# Antibody Substitutions Against a Phage DUF5675 Protein

The target was a DUF5675 domain-containing protein from an uncultured Caudovirales phage.

Target sequence: MMIEMIRDMSLSYCTLGRIIINGKTFFTIERPWIPDAQAIGGRKGVSCIPLGEYRLDRHNGEAFQKVWALVNPSLGVYHLPQDVPTLQKPFARTACLIHPANFAHELRGCIAPGKNRAQDGAKQWMVSRSRDAVNEIRTLIGSALDVRITITDFQQRKTNELRIP

Starting antibody Fv, numbered sequentially along each chain: VH: EVQLVESGGGLVQPGGSLRLSCAASEFTFDDYNFSWVRQAPGKGLEWVSVIYVGDVTYYADSVKGRFTISRDNSKNTLYLQMNSLRAEDTGVYYCARAEVSIFFYWGQGTLVTVSS VL: DIQMTQSPSSLSASVGDRVTITCQASQDVVEKLNWYQQKPGKAPKLLIFDIDTLRTGVPSRFSASGSGTDFTFTISSLQPEDIATYYCHQSFKGLQTFGQGTRLEIK

All structures and binding changes here are computational predictions, not experimental observations.

## 1. Light-chain F49W

Light-chain F49, a framework residue, rested against target A63. With tryptophan there, the variant ranked worse than the starting sequence and was dropped. The larger ring reached target F64 as well, but light-chain F92 lost its contact with target N102. The added bulk may have shifted the fit elsewhere.

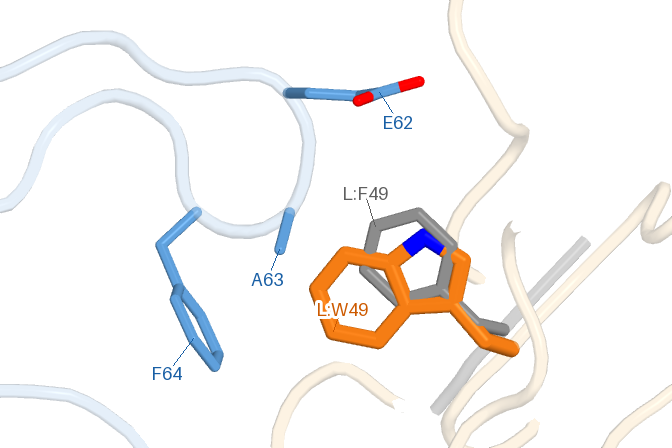
Light-chain F49W beside target E62, A63 and F64, with the old side chain gray, the new one orange and target residues blue. The close-ups each come from a single predicted structure, whose polar contacts are dashed; the description keeps to bonds found in a majority of the models.

## 2. Heavy-chain V53P + Y58K + light-chain E31D + K32S

Heavy-chain V53 lay against target G45 and R108 and hydrogen-bonded through its backbone to target R31, while heavy-chain Y58 grazed target H105 and Q124. Light-chain E31 engaged target R131, close to the like charge of D132. Light-chain K32 hydrogen-bonded to target N102 and formed a salt bridge with E106.

The combination scored far below the parent sequence and was discarded. It could not be placed reliably on the target, so no individual substitution could be blamed.

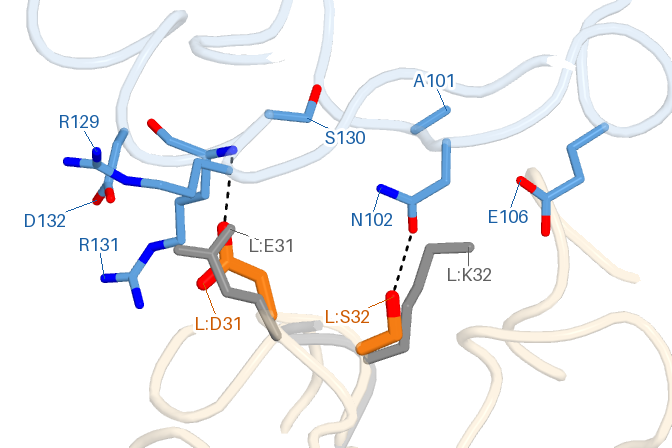
Light-chain E31D + K32S near target N102, E106, R131 and D132.

## 3. Heavy-chain V53T

This variant changed only heavy-chain V53, the CDR-H2 residue beside target R31, G45 and R108. It was predicted to bind better and became the parent sequence.

Threonine kept the backbone hydrogen bond to target R31 and added hydrogen bonds to R31 and the backbone of G45. It resembles valine in shape but has a hydroxyl in place of one methyl, which probably satisfied these polar loop groups without demanding more room.

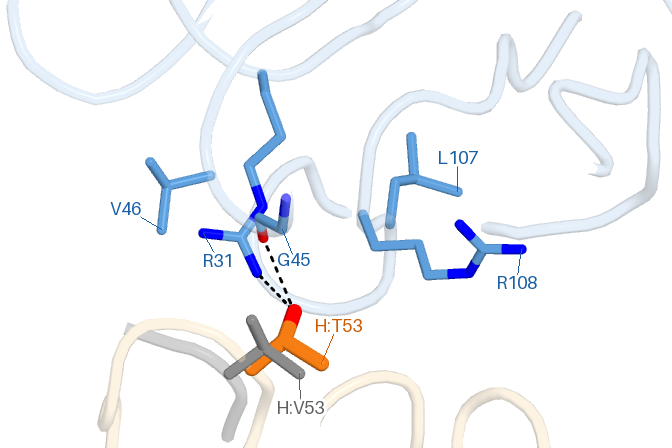
Heavy-chain V53T among target R31, G45, V46 and R108.

## 4. Heavy-chain G54S

Next along the loop, heavy-chain G54 made only glancing contact with target G45 and V46. Serine was computed to be strongly unfavorable, and glycine stayed.

The new side chain merely brushed target R31, V46 and H105, while heavy-chain T53 lost its hydrogen bonds to R31. Glycine tolerates tight spaces and unusual backbone angles, and either property may have helped position its neighbor.

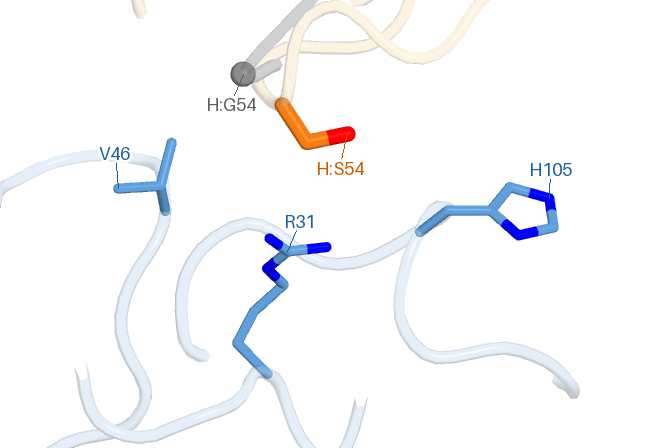
Heavy-chain G54S with target R31, V46 and H105.

## 5. Heavy-chain S101T

In CDR-H3, heavy-chain S101 lightly touched target E106. The threonine variant ranked level with the parent sequence and was not adopted. It made fuller contact with E106, but a methyl group beside a carboxylate probably offered little.

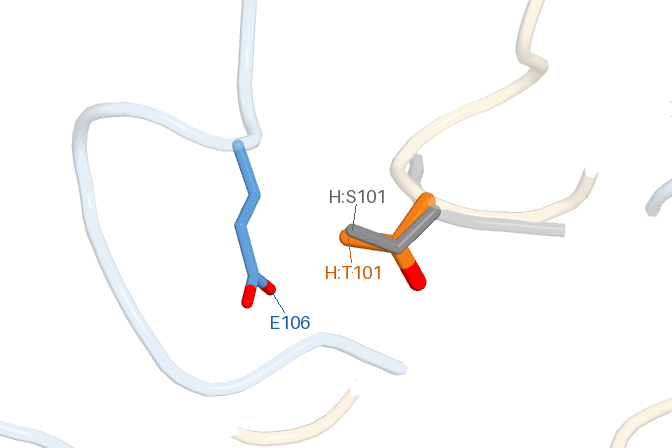
Heavy-chain S101T next to target E106.

## 6. Light-chain V30I

Light-chain V30, in CDR-L1, sat against target S128. Isoleucine left predicted binding about the same, so valine remained. The longer side chain only skimmed target N102 and S128, suggesting that these polar neighbors had little use for more hydrocarbon.

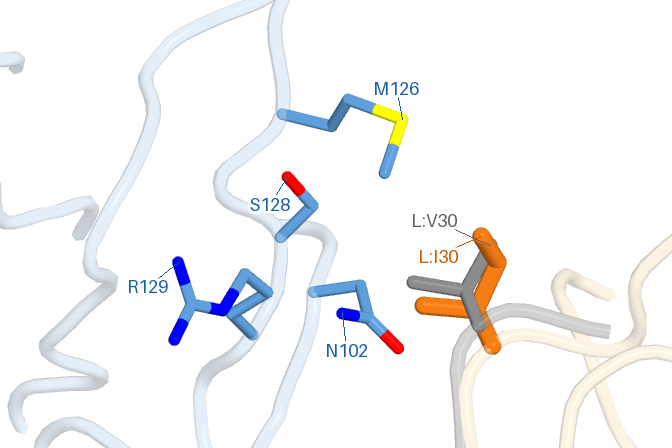
Light-chain V30I near target N102, M126, S128 and R129.

## 7. Heavy-chain Y52V + V56I + F104L + light-chain F92S

Heavy-chain Y52 contacted target H105 and E106, heavy-chain V56 met H105, and heavy-chain F104 covered target E62 and A63. Light-chain F92 lay against target F103 and M126.

This variant ranked far worse than the parent sequence and was rejected. No dependable binding arrangement emerged. Stripping aromatic rings from several patches plausibly removed too much contact surface, although the individual effects could not be separated.

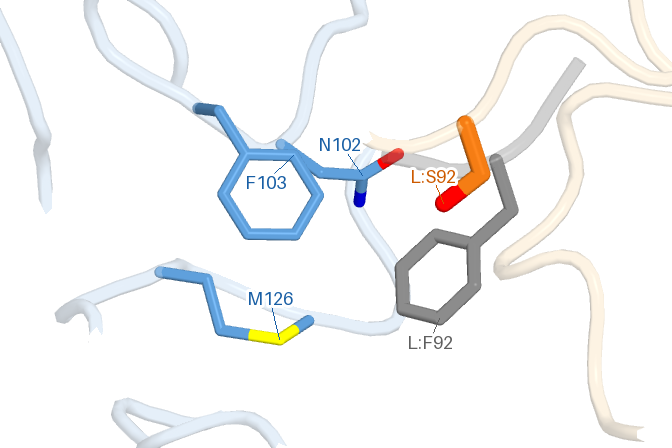
Light-chain F92S beside target N102, F103 and M126.

## 8. Heavy-chain Y58L

In the parent sequence, heavy-chain Y58 leaned on target H105. The leucine variant was predicted to bind worse and was set aside.

Leucine made no lasting target contact, and heavy-chain V56 also lost H105. A salt bridge gained between heavy-chain E99 and target R108 did not compensate. Tyrosine's long, flat side chain probably suited the histidine better.

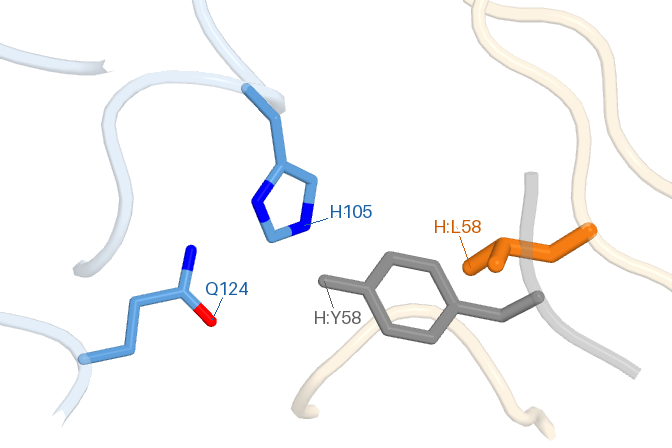
Heavy-chain Y58L with target H105 and Q124.

## 9. Heavy-chain E99P

Heavy-chain E99, in CDR-H3, touched target A63. Proline scored below the parent sequence and was not kept. The A63 contact survived, so the contacts did not explain the decline. Lost charge or a more constrained backbone might have contributed.

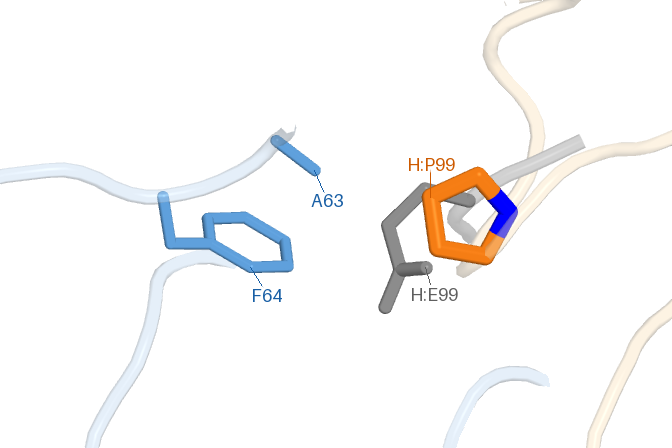
Heavy-chain E99P near target A63 and F64.

## 10. Light-chain V30E

Here glutamate replaced light-chain V30, which still rested on target S128. The substitution was computed to be favorable and joined heavy-chain V53T in the parent sequence.

Glutamate retained S128, lay against target N102, and hydrogen-bonded to N102 and the backbone of target R129. Light-chain T56 lost a hydrogen bond to target Q65. Since isoleucine had made no difference at this position, the gain probably came from reaching hydrogen-bond donors with a carboxylate.

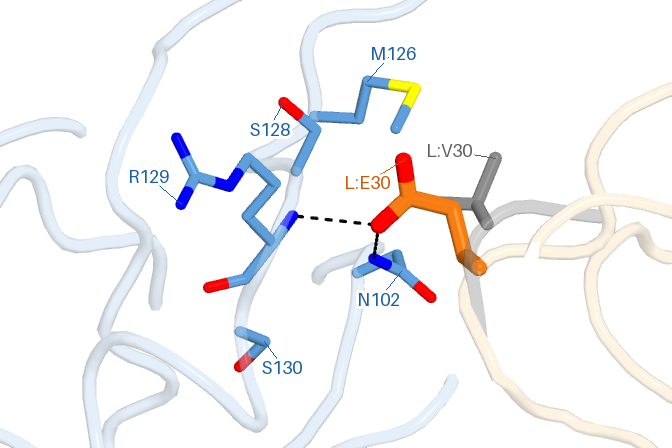
Light-chain V30E among target N102, S128, R129 and S130.

## 11. Light-chain S91K

Light-chain S91, in CDR-L3, had only marginal contact with target E106. With lysine, the variant ranked worse, leaving the parent sequence unchanged.

The lysine formed a salt bridge with E106, and light-chain K93 gained contact with target D120. However, light-chain E30 and K32 lost their hydrogen bonds to target N102, and light-chain F92 lost touch with it. Because K32 already paired with E106, another lysine may have crowded the site.

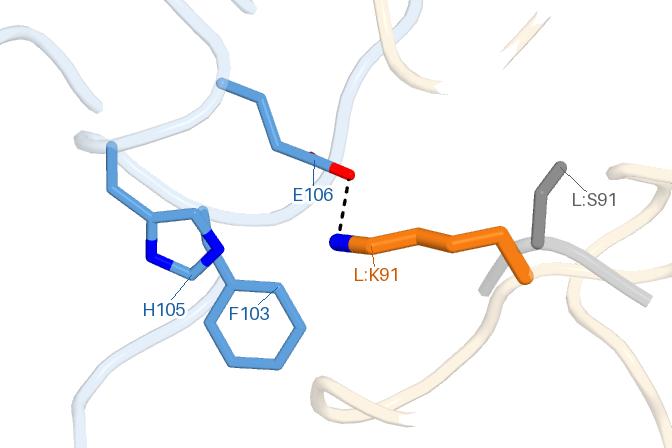
Light-chain S91K beside target F103, H105 and E106.

## 12. Heavy-chain D31S + light-chain V29I + K32T + F92Y

Heavy-chain D31 brushed target K44 and R108, and light-chain V29 had no consistent target partner. Light-chain K32 bonded to target N102 and E106, while light-chain F92 contacted target N102, F103 and M126.

Together the substitutions scored below the parent sequence, and none was retained. Serine only grazed R108, and isoleucine stayed clear of the target. Threonine lost lysine's bonds, while tyrosine kept F103 and M126 but not N102. Looser contact around N102 may have outweighed a new salt bridge between light-chain K93 and target D120.

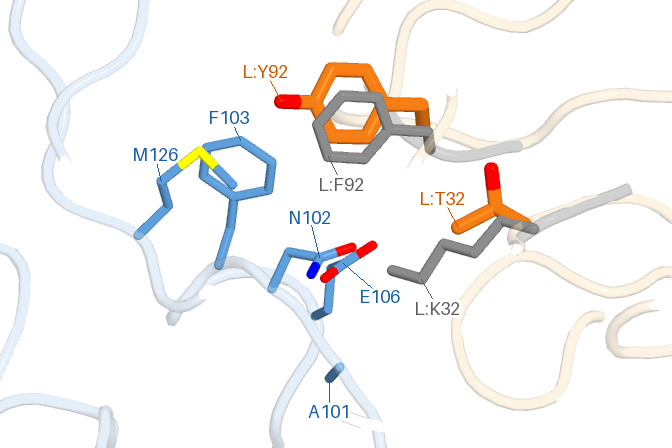
Light-chain F92Y + K32T near target N102, F103, E106 and M126.

## 13. Light-chain V29I

Light-chain V29, which did not engage the target, was now replaced alone. The variant scored on a par with the parent sequence and was not carried forward. Isoleucine likewise found no target partner, suggesting that the previous decline arose from the other substitutions.

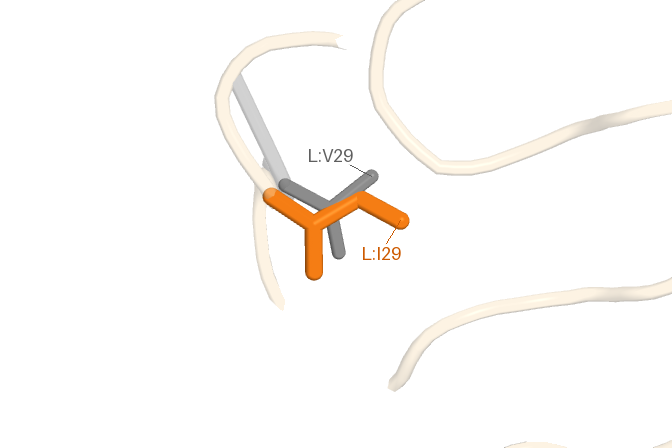
Light-chain V29I, with no target residue close enough to be drawn.

## 14. Heavy-chain G54Q

Glutamine replaced heavy-chain G54, which just reached target V46 in this parent sequence. The variant was predicted to bind far worse, and glycine was retained.

Glutamine pressed against V46, and heavy-chain D31 gained contact with target R108. Yet heavy-chain T53 lost hydrogen bonds to target R31 and G45. Both serine and glutamine had disturbed T53, supporting the inference that this loop needed glycine.

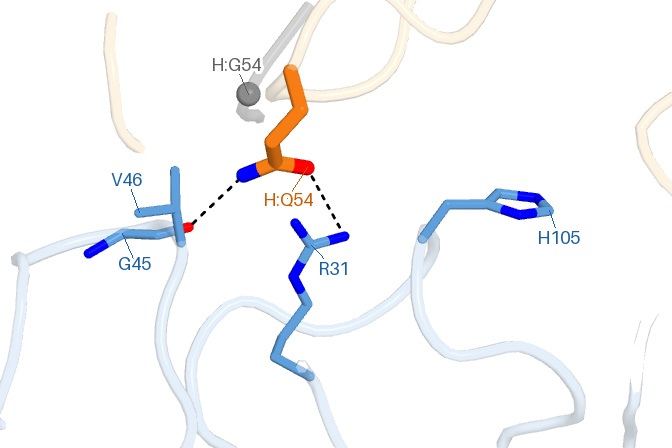
Heavy-chain G54Q with target R31, G45, V46 and H105.

## 15. Light-chain K32N + I51A + S91K + K93G

Light-chain K32 held target N102 by a hydrogen bond and E106 by a salt bridge. The other light-chain residues made faint contacts: I51 with target R131, S91 with E106, and K93 with F103. The combination ranked better and became the parent sequence, carrying all four substitutions forward.

Asparagine preserved the N102 hydrogen bond without the salt bridge, and the other new residues touched the target only lightly. Heavy-chain Y58 gained a hydrogen bond to target H105, while light-chain E30 lay less snugly against N102. S91K had been unfavorable alone, so removing the lysine at light-chain position 32 may have made room for it. No single substitution could be credited.

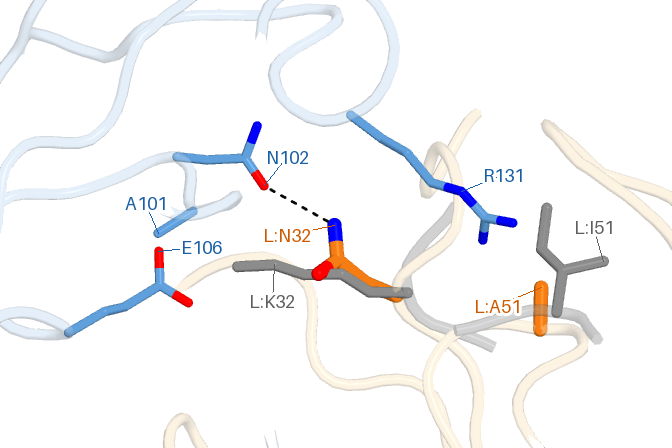
Light-chain K32N + I51A near target N102, E106 and R131.

## 16. Heavy-chain T28D + Y52S + light-chain N32Q + F92G

Heavy-chain T28 had no regular target contact, whereas heavy-chain Y52 lay against target H105 and E106. Light-chain N32 hydrogen-bonded to target N102, and light-chain F92 covered target N102, F103 and M126. The set was computed to be strongly unfavorable and was discarded.

Aspartate found no partner, serine kept only H105, glutamine touched N102 without hydrogen-bonding, and glycine left its patch largely uncovered. Hydrogen bonds from heavy-chain Y58 to H105 and light-chain E30 to N102 also disappeared, though new ones joined heavy-chain N33 to the H105 backbone and Y58 to target Q124. As in variant 7, losing aromatic rings was a plausible but unisolated cause.

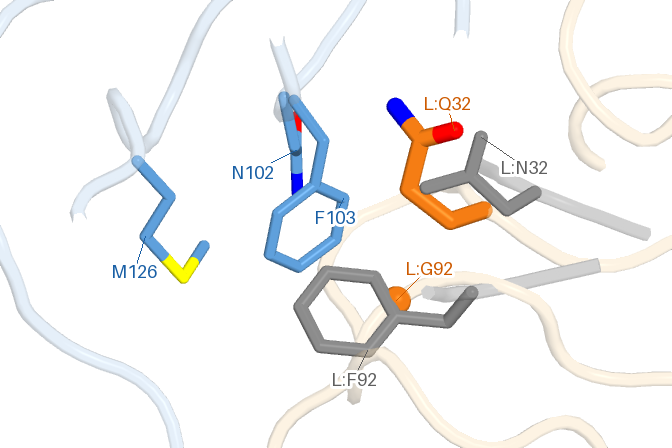
Light-chain F92G + N32Q beside target N102, F103 and M126.

## The resulting design and what the predictions favored

Variant 15 was the best overall, carrying heavy-chain V53T + light-chain V30E + K32N + I51A + S91K + K93G. It was predicted to bind far better than the starting antibody, with a confidently modelled interface.

Final sequence: VH: EVQLVESGGGLVQPGGSLRLSCAASEFTFDDYNFSWVRQAPGKGLEWVSVIYTGDVTYYADSVKGRFTISRDNSKNTLYLQMNSLRAEDTGVYYCARAEVSIFFYWGQGTLVTVSS VL: DIQMTQSPSSLSASVGDRVTITCQASQDVEENLNWYQQKPGKAPKLLIFDADTLRTGVPSRFSASGSGTDFTFTISSLQPEDIATYYCHQKFGGLQTFGQGTRLEIK

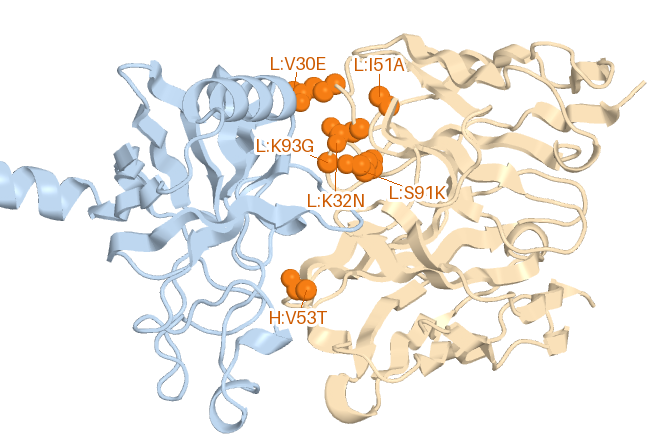
The final complex, with the target pale blue, the antibody pale orange and side chains that differ from the start as orange spheres.

The predictions favored well-placed polar groups against the target's loops. Target R31 and G45 suited a small hydroxyl-bearing residue, heavy-chain T53, with glycine beside it. Target N102 and the R129 backbone suited the carboxylate of light-chain E30, with light-chain N32 also hydrogen-bonding to N102.

Aromatic side chains supplied much of the remaining interface. Heavy-chain Y52 and Y58 met the helix at target H105, and light-chain F92 covered target F103 and M126. Heavy-chain F104 and Y105 and light-chain F49 lined target E62 and A63. Of these rings, only Y58 and F49 were tested singly, and both outperformed their replacements. Acidic light-chain D52 paired with target R131 throughout the starting and final models, but was never varied.

The predictions argued against a side chain at heavy-chain position 54, proline at heavy-chain position 99, tryptophan at light-chain position 49, simultaneous lysines at light-chain positions 32 and 91, and removing several aromatic rings together. New contacts, even salt bridges, tended not to help when they came at the expense of those at target R31, N102 or H105.